# An antibody Fv against a Prevotellaceae phage protein

A phenylalanine on a helix is the hub of this site on a Prevotellaceae phage protein, contacted by both chains of the starting antibody Fv. Glutamates flank it, and an extended loop nearby offers exposed backbone.

Target sequence: MKKIPTAITEAFAYEVERYGNHITYLGNRAGVDYYHFLYPEPMEIGFPEVYGYKNGSVVITTHEEAFELFALFIKD

Starting design: VH: EVQLEESGGGLVTPGGSLRLSCAASGYTGKNWLDSWVRQTPEKRLEWVAFIFPGVLGMSYPDTVKGRFTISRDDAKNTLYLQMSSLQSEDTAMYYCTRDKIIDGQYWGRGTTLTVSS VL: QAVVTQESALTTSPGETVTLTCRSSTGAITERSLANWVQEKPDHLFTGLIGAKGNRLAGVPVRFSGSLIGGKAALTITGAQTEDEAIYFCALYLDSHWVFGGGTKLTVL

This is the structural model for those sequences.
Amino acid sequence: MKKIPTAITEAFAYEVERYGNHITYLGNRAGVDYYHFLYPEPMEIGFPEVYGYKNGSVVITTHEEAFELFALFIKD
Amino acid sequence: EVQLEESGGGLVTPGGSLRLSCAASGYTGKNWLDSWVRQTPEKRLEWVAFIFPGVLGMSYPDTVKGRFTISRDDAKNTLYLQMSSLQSEDTAMYYCTRDKIIDGQYWGRGTTLTVSS
Amino acid sequence: QAVVTQESALTTSPGETVTLTCRSSTGAITERSLANWVQEKPDHLFTGLIGAKGNRLAGVPVRFSGSLIGGKAALTITGAQTEDEAIYFCALYLDSHWVFGGGTKLTVL
């Protein structure tokens, strides 16, 4: 498993503070490493945000991009 | 091909409870946005619940929050809507949908709920 | 709460180009709004037409196209056919909720 960059942990700070560190590596596309948060139990959420990481910086995704990444990397 | 079939609709008095089911065939798995959408007698479409793909997350509008619960049984490839404290405003045709957002969207034929005294 | 507005009814003729629009009370529609289009035909037959990327879904005729124009979502039918007479709904993802428009009844005469 890839080590989670500090910048990604900070992007999920609210979730980590409330639920613990459940940040999960999703995959790499075009040189960007993507991460999402897996809640420990079923719960109501706004949107399952995805953050990318490249060259020390967080890459913001659109909701459309997040669904593309889920389709690409989440296996049935 | 994906096919969706809703069941469990009927006539309920105000304050009652009912569970809707949606049997999916053709594809299984967790990588779908599954939802319940209703069409009111006035022909308006309203979403009432959905489950995000691949994650353990759901969302509800304020109008049903606390009364409706969506769930999915992956072993049976079945989506559920548990409804309680039903009111006349919940009268509608209820549809399940299965959506990959990017390349597919499937609707069932609907099941009718009537909430009446 | 966000309101999504569509024309209530439009009339066109076979072979004409018609555009249906979809507007949000909360502001301009963007890619994050995940605008998509659904067709309703009798009896309660719902079919997805245009997905969140503006793409035609499987089996949808090429005369249907989706776009974002001037802060609105648009469904364009280029060369309308009599079989296109239907109700068309747009759906937007706004402020953590899916919101449907009121639907446009398209008549083809």

All structures and binding effects here, however plausible, are predictions rather than measurements. Numbering is sequential along each chain. Antibody residues carry VH or VL; unprefixed residues, such as the central Phe67, belong to the target. Each variant is compared with the baseline, the best design up to that point.

## VH CDR-H1 and CDR-H2

VH G29S/L56N counts as neutral for predicted binding. VH Ser29 adds a hydrogen bond to Asp76. VH Asn56 keeps the leucine's packing on Glu41 and Pro42, and its amide allows new bonds to the backbone of Tyr39 and Glu41. Losses elsewhere, including the VL Lys53 salt bridge to Glu68, may offset these gains. The starting design remains the baseline.

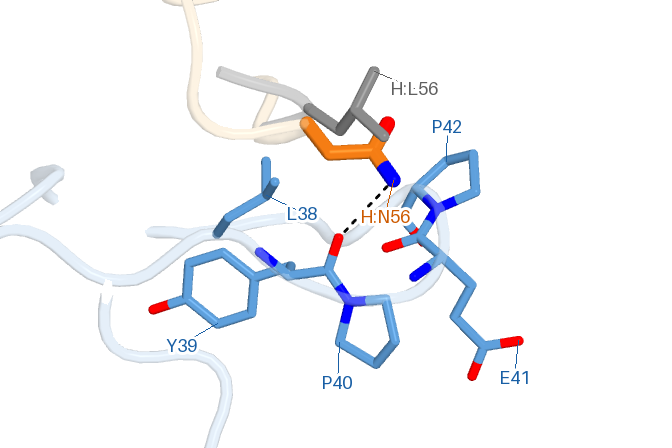
VH L56N beside target Tyr39, Glu41 and Pro42, with the old side chain gray, the new one orange and target residues blue. These views use one predicted model apiece and draw its polar contacts as dashes; the text follows the consensus of the predictions, so the two can differ.

Introduced into the baseline, VH N31R/L56I/G57A with VL L34I produces a large predicted loss, and no reliable complex emerges. In the baseline, VH Asn31 bonds to the backbone of Phe70 and Ile74, VL Leu34 rests on His63, Glu64 and Phe67, and VH Gly57 lies between two residues that pair with the target loop. Any of these could be disturbed.

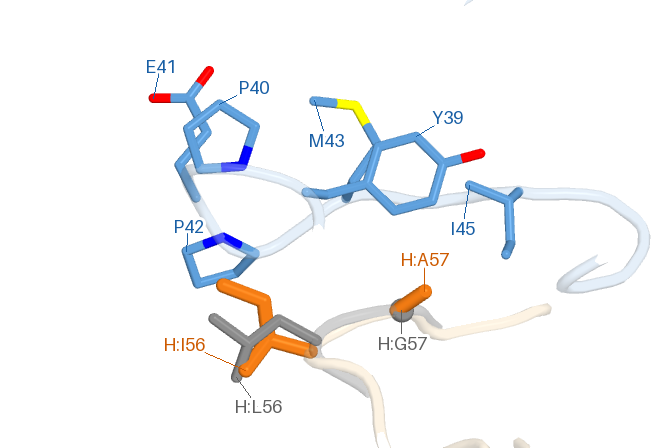
VH L56I/G57A with target Tyr39, Pro42, Met43 and Ile45.

For VH T28G/G29R/G54V with VL K53H, the prediction is far worse, with no dependable binding geometry. The three original VH residues only graze the target, whereas VL Lys53 forms salt bridges to Glu64 and Glu68. A shorter, mostly neutral histidine is unlikely to keep them, though the cause cannot be isolated.

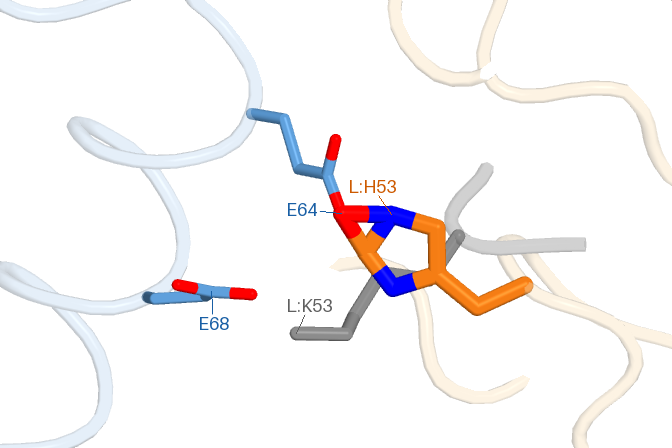
VL K53H with target Glu64 and Glu68.

The VH G57V variant, set against the baseline, is a much weaker predicted binder, and its placement is uncertain. This single replacement is informative because the glycine hardly contacts Met43 and Ile45. Its value probably lies in its small size or backbone freedom, which let VH Leu56 and VH Met58 hydrogen-bond along the target loop.

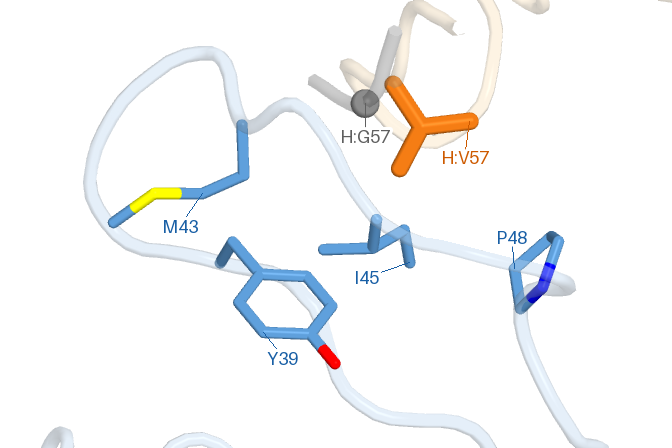
VH G57V with target Tyr39, Met43, Ile45 and Pro48.

## Around Gly46, Phe47 and the helix

VL E31T/S96G rates as a setback for predicted binding. VL position 31 only skims Glu64 with either side chain. VL Ser96 sits against Gly46, and glycine gives up most of that contact. The thinner packing may account for the loss, along with a missing backbone bond from VH Asn31 to Asp76.

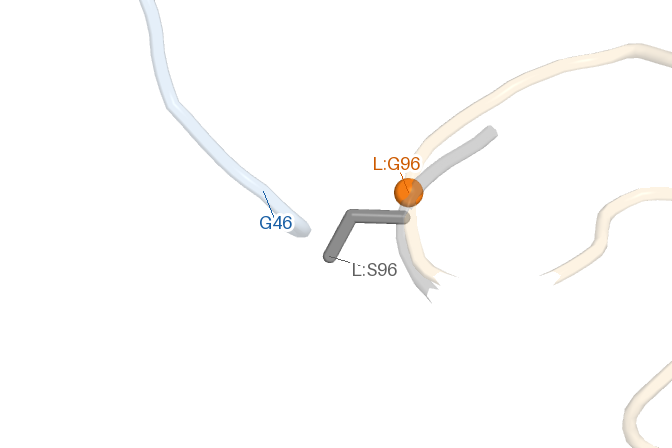
VL S96G beside target Gly46.

Adding VH P53Y/G54S/V55I and VL R32I to the baseline lowers predicted binding. VH Ile55 reaches Pro48 as well as Leu38, and VH Ser54 stays marginal, but VH Tyr53 loses the proline's contact with Phe67. VL Ile32 cannot make the arginine's salt bridge to Glu49 or its bonds to Thr61 and His63. VH Phe52 also leaves Ile45 and Phe47, so the loss has several possible sources.

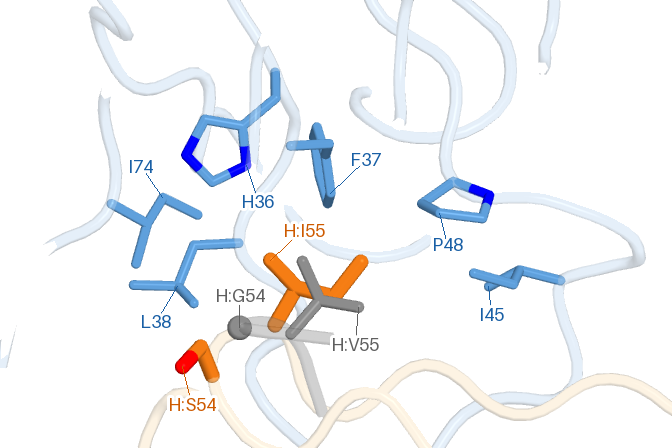
VH G54S/V55I with target Leu38, Pro48 and Ile74.

VH L56T/G57D/S59G/I101V comes out far worse in the prediction, without a trustworthy pose. The baseline has VH Leu56 against Glu41 and Pro42, VH Ser59 lightly beside Glu44 and Ile45, and VH Ile101 on Phe67. Given the VH G57V result, losing the glycine is the leading suspect, and aspartate also brings negative charge to an acidic loop.

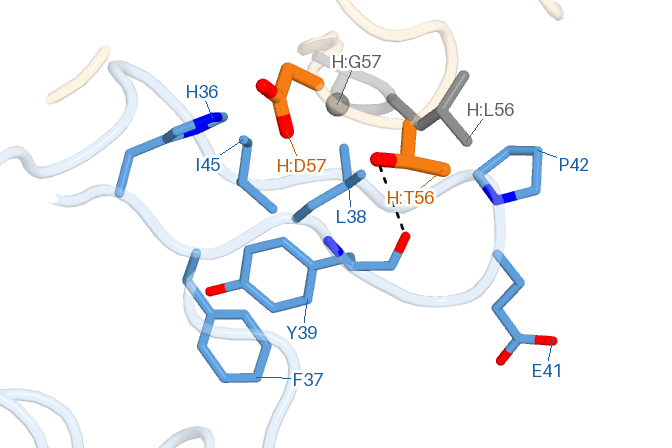
VH L56T/G57D with target Tyr39, Glu41, Pro42 and Ile45.

The VL L34A/K53N/Y93P/S96Y variant is expected to bind more weakly than the baseline. VL Tyr96 extends packing from Gly46 to Phe47, but the other replacements remove contacts. VL Ala34 falls short of His63 and Phe67, VL Asn53 lacks the salt bridges, and VL Pro93 loses the tyrosine's bond to Gly46 and packing on Phe47 and His63. Together these seem to outweigh the added ring.

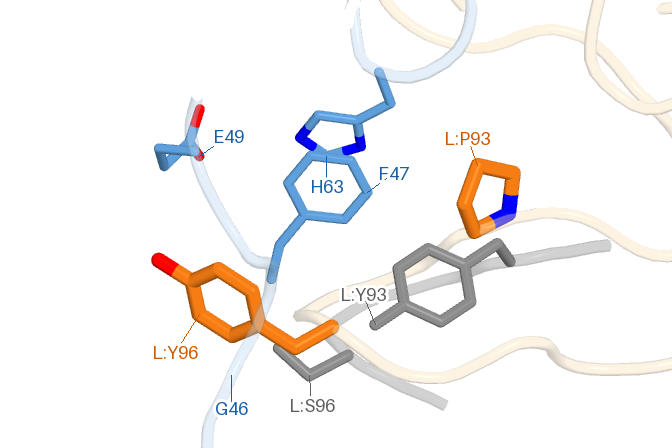
VL Y93P/S96Y with target Gly46, Phe47 and His63.

## The Tyr39 to Ile45 loop and its surroundings

VH F52D/L56N/M58L with VL K53I ranks as a heavy loss for predicted binding, and the complex cannot be modelled with confidence. VH Phe52 normally nestles among Ile45, Gly46, Phe47, Pro48 and Phe67, a nonpolar setting ill suited to aspartate. VL Ile53 also removes the charge facing Glu64 and Glu68. Both are likelier causes than the milder changes along the loop.

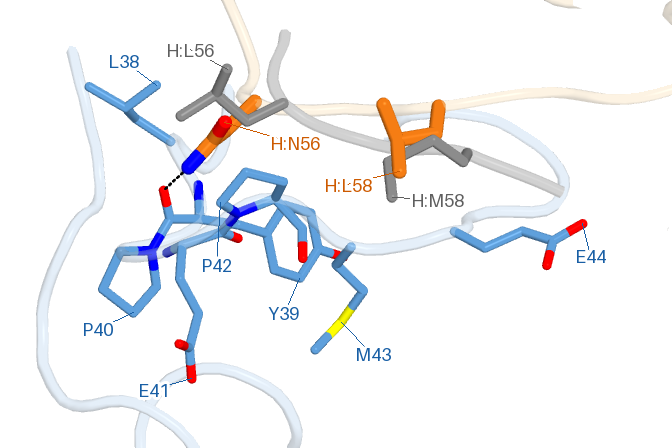
VH L56N/M58L with target Tyr39, Glu41, Pro42 and Met43.

Introduced into the baseline, VH G29S/K30R/L56N with VL R32D produces a predicted gain. VH Ser29 and VH Asn56 again bond to Asp76 and the loop backbone. VH Arg30 trades a backbone bond to Asp76 for packing on Ile74 and a bond to the Lys75 backbone. VL Asp32 gives up the Glu49 salt bridge but packs on Thr62 and His63 and bonds to the latter's backbone.

Since VH G29S/L56N alone is neutral, the gain appears to need at least one of the other two replacements. All four enter the new baseline.

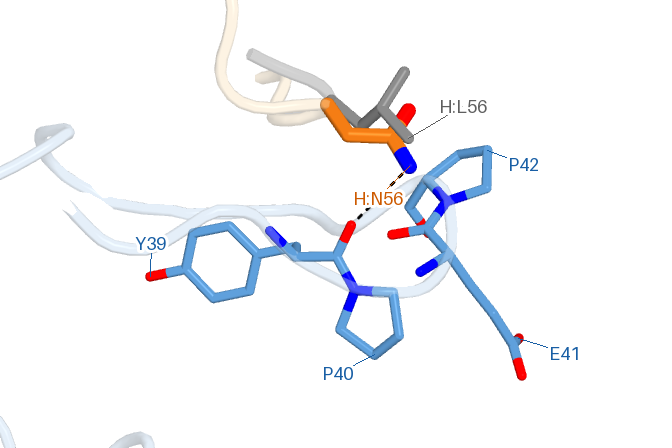
VH L56N with target Tyr39, Glu41 and Pro42.

For VH N56Y, the predicted verdict is worse. The main-chain bond to Met43 survives, but the bonds to Tyr39 and Glu41 disappear, as does packing on Tyr39 and Pro42. Leucine and asparagine both lie against this bend, so the aromatic ring is probably too large to settle there.

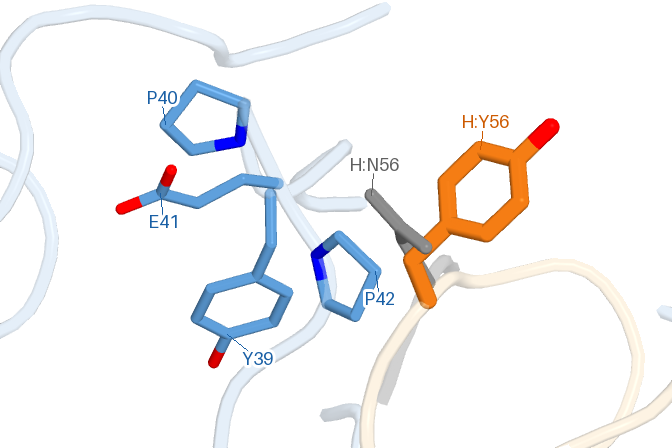
VH N56Y with target Tyr39, Glu41 and Pro42.

The VH R30I/V55P/I102Y variant with VL D32E is a far weaker predicted binder than the baseline. VH Pro55 loses the valine's packing on Pro48 and Phe70 and its backbone bond to Tyr39, plausibly because proline has no amide hydrogen. VH Ile30 keeps Ile74 but drops the Lys75 bond, and VH Tyr102 shifts from Glu68 to Ala71. VL Glu32 still engages Thr62 and His63, so suspicion falls mainly on VH.

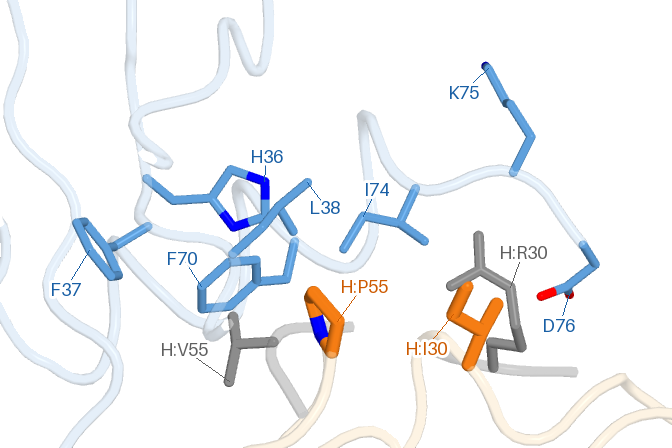
VH R30I/V55P with target Leu38, Phe70, Ile74 and Lys75.

VH N56D/I101P counts as a loss for predicted binding. VH Pro101 still touches Phe67. VH Asp56 retains only the main-chain bond to Met43, and VH Val55 loses its bond to Tyr39. Unlike asparagine, a charged aspartate side chain cannot donate to backbone carbonyls, which may explain the looser pairing, although the proline could contribute.

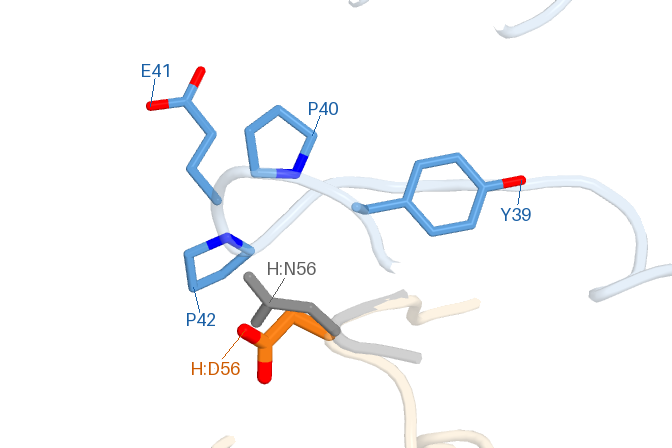
VH N56D with target Tyr39, Glu41 and Pro42.

Placing VH V55F and VL Y93R in the baseline reduces predicted binding. VH Phe55 merely brushes Leu38, losing the valine's hold on Tyr39, Pro48 and Phe70, perhaps because the ring does not fit. VL Arg93 preserves the Gly46 bond and Phe47 contact but no longer covers His63. Either change could matter.

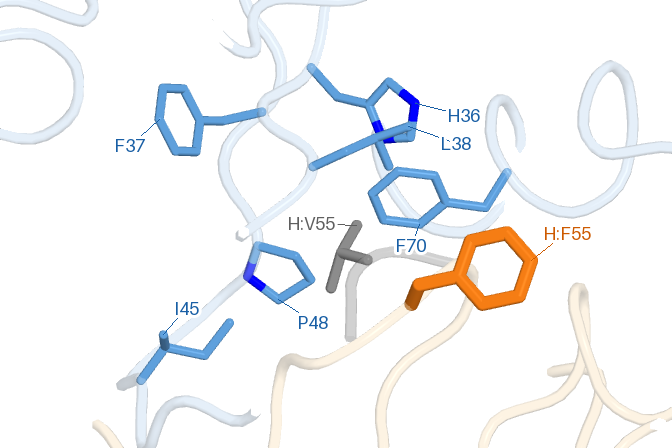
VH V55F with target Leu38, Pro48 and Phe70.

VH T28D/S29Y/N56M/G57K is judged far worse by prediction, and no convincing complex forms. It replaces the serine that bonds to Asp76, puts an acid near that residue, and removes the asparagine amide from the loop. It also puts a long side chain at VH position 57, where valine alone is already damaging.

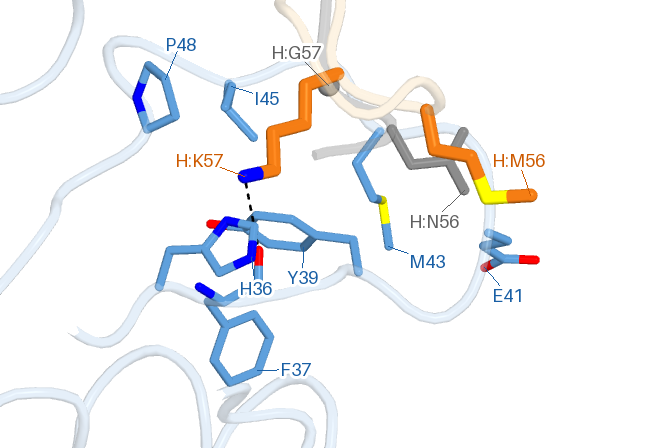
VH N56M/G57K with target Tyr39, Glu41, Met43 and Ile45.

## The Phe70 face

The VH M58L/I101L variant, set against the baseline, is a stronger predicted binder. VH Leu58 preserves the backbone bonds to Met43 and Ile45 while its packing moves from Pro42 toward Glu44. VH Leu101 covers Phe70 and Ala71 in addition to Phe67, and VH Phe52 shifts onto Phe70 at the expense of Ile45, Gly46 and Phe67. Fuller coverage of this nonpolar face is a plausible reason, though neither replacement is tested alone. Both are carried forward.

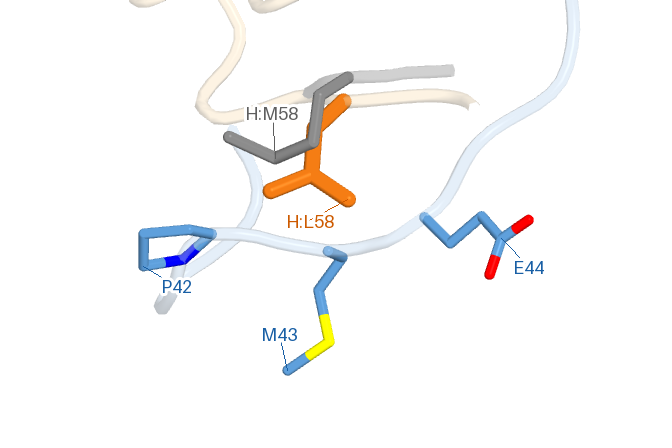
VH M58L with target Pro42, Met43 and Glu44.

VH N31D with VL Y93D rates as a major setback for predicted binding. VH Asp31 loses the asparagine's bonds to the Phe70 and Ile74 backbone and sits close to Asp76, where like charges should repel. VL Asp93 still touches Phe47 and bonds to His63, but loses the tyrosine's packing on His63 and bond to the Phe47 backbone. Both replacements probably cost something.

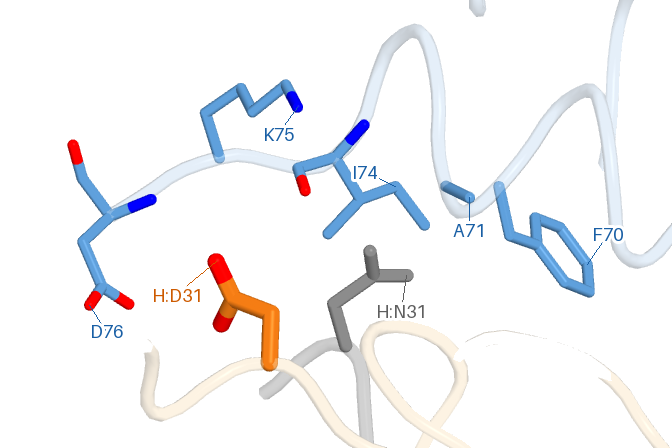
VH N31D with target Phe70, Ile74 and Asp76.

Introduced into the baseline, VH G54P produces a gain in predicted binding. The glycine only skirts His36, Leu38 and Ile74, whereas the proline ring packs on Phe70. Nearby, VH Val55 reaches His36, and VH Phe50 and VH Ser59 engage Ile45, although VL Tyr93 loses its bond to the Phe47 backbone. Proline probably helps by adding nonpolar surface and steadying CDR-H2, and it is kept.

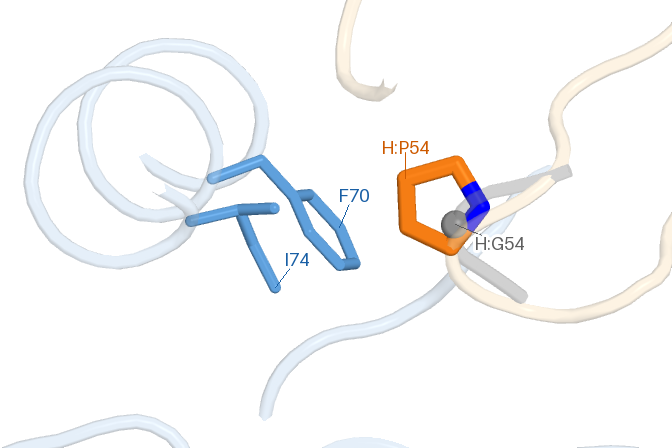
VH G54P with target Phe70 and Ile74.

## What the target wants

The best design overall carries VH G29S/K30R/G54P/L56N/M58L/I101L and VL R32D. It is predicted to bind far better than the start, with a confidently modelled interface.

Final design: VH: EVQLEESGGGLVTPGGSLRLSCAASGYTSRNWLDSWVRQTPEKRLEWVAFIFPPVNGLSYPDTVKGRFTISRDDAKNTLYLQMSSLQSEDTAMYYCTRDKLIDGQYWGRGTTLTVSS VL: QAVVTQESALTTSPGETVTLTCRSSTGAITEDSLANWVQEKPDHLFTGLIGAKGNRLAGVPVRFSGSLIGGKAALTITGAQTEDEAIYFCALYLDSHWVFGGGTKLTVL

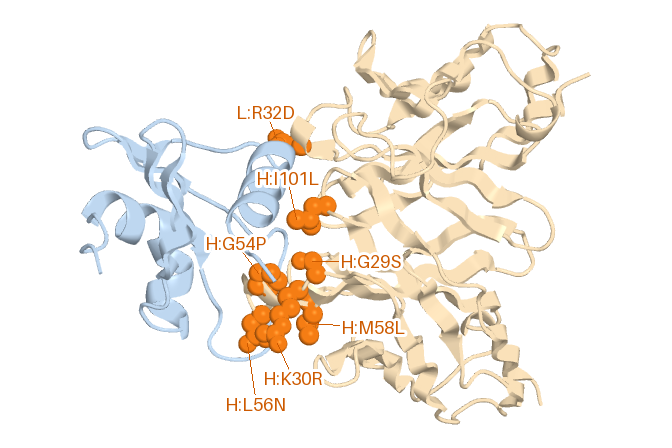
The whole final complex, with the target pale blue, the binder pale orange and side chains that differ from the start as orange spheres.

The predictions favor nonpolar coverage of Phe67, Phe70 and Pro48, shared among VH Phe52, VH Pro54, VH Val55 and VH Leu101, with VL Leu34 alongside. They also favor backbone pairing along the Tyr39 to Ile45 loop, using compact VH Val55, amide-bearing VH Asn56, VH Gly57 and aliphatic VH Leu58.

At the edges, they favor neutral hydrogen-bonding side chains at VH 29 and VH 31 near Asp76, and positive charges at VL 53 for Glu68 and VH 65 for Glu44. VL Tyr93 covers Phe47 and His63, and VL Asp32 bonds to the His63 backbone.

The clearest things to avoid are replacing VH Gly57 and putting tyrosine at VH 56. Combined variants also argue, less directly, against proline or phenylalanine at VH 55, aspartate at VH 31, VH 52 or VH 56, and removing the charge at VL 53.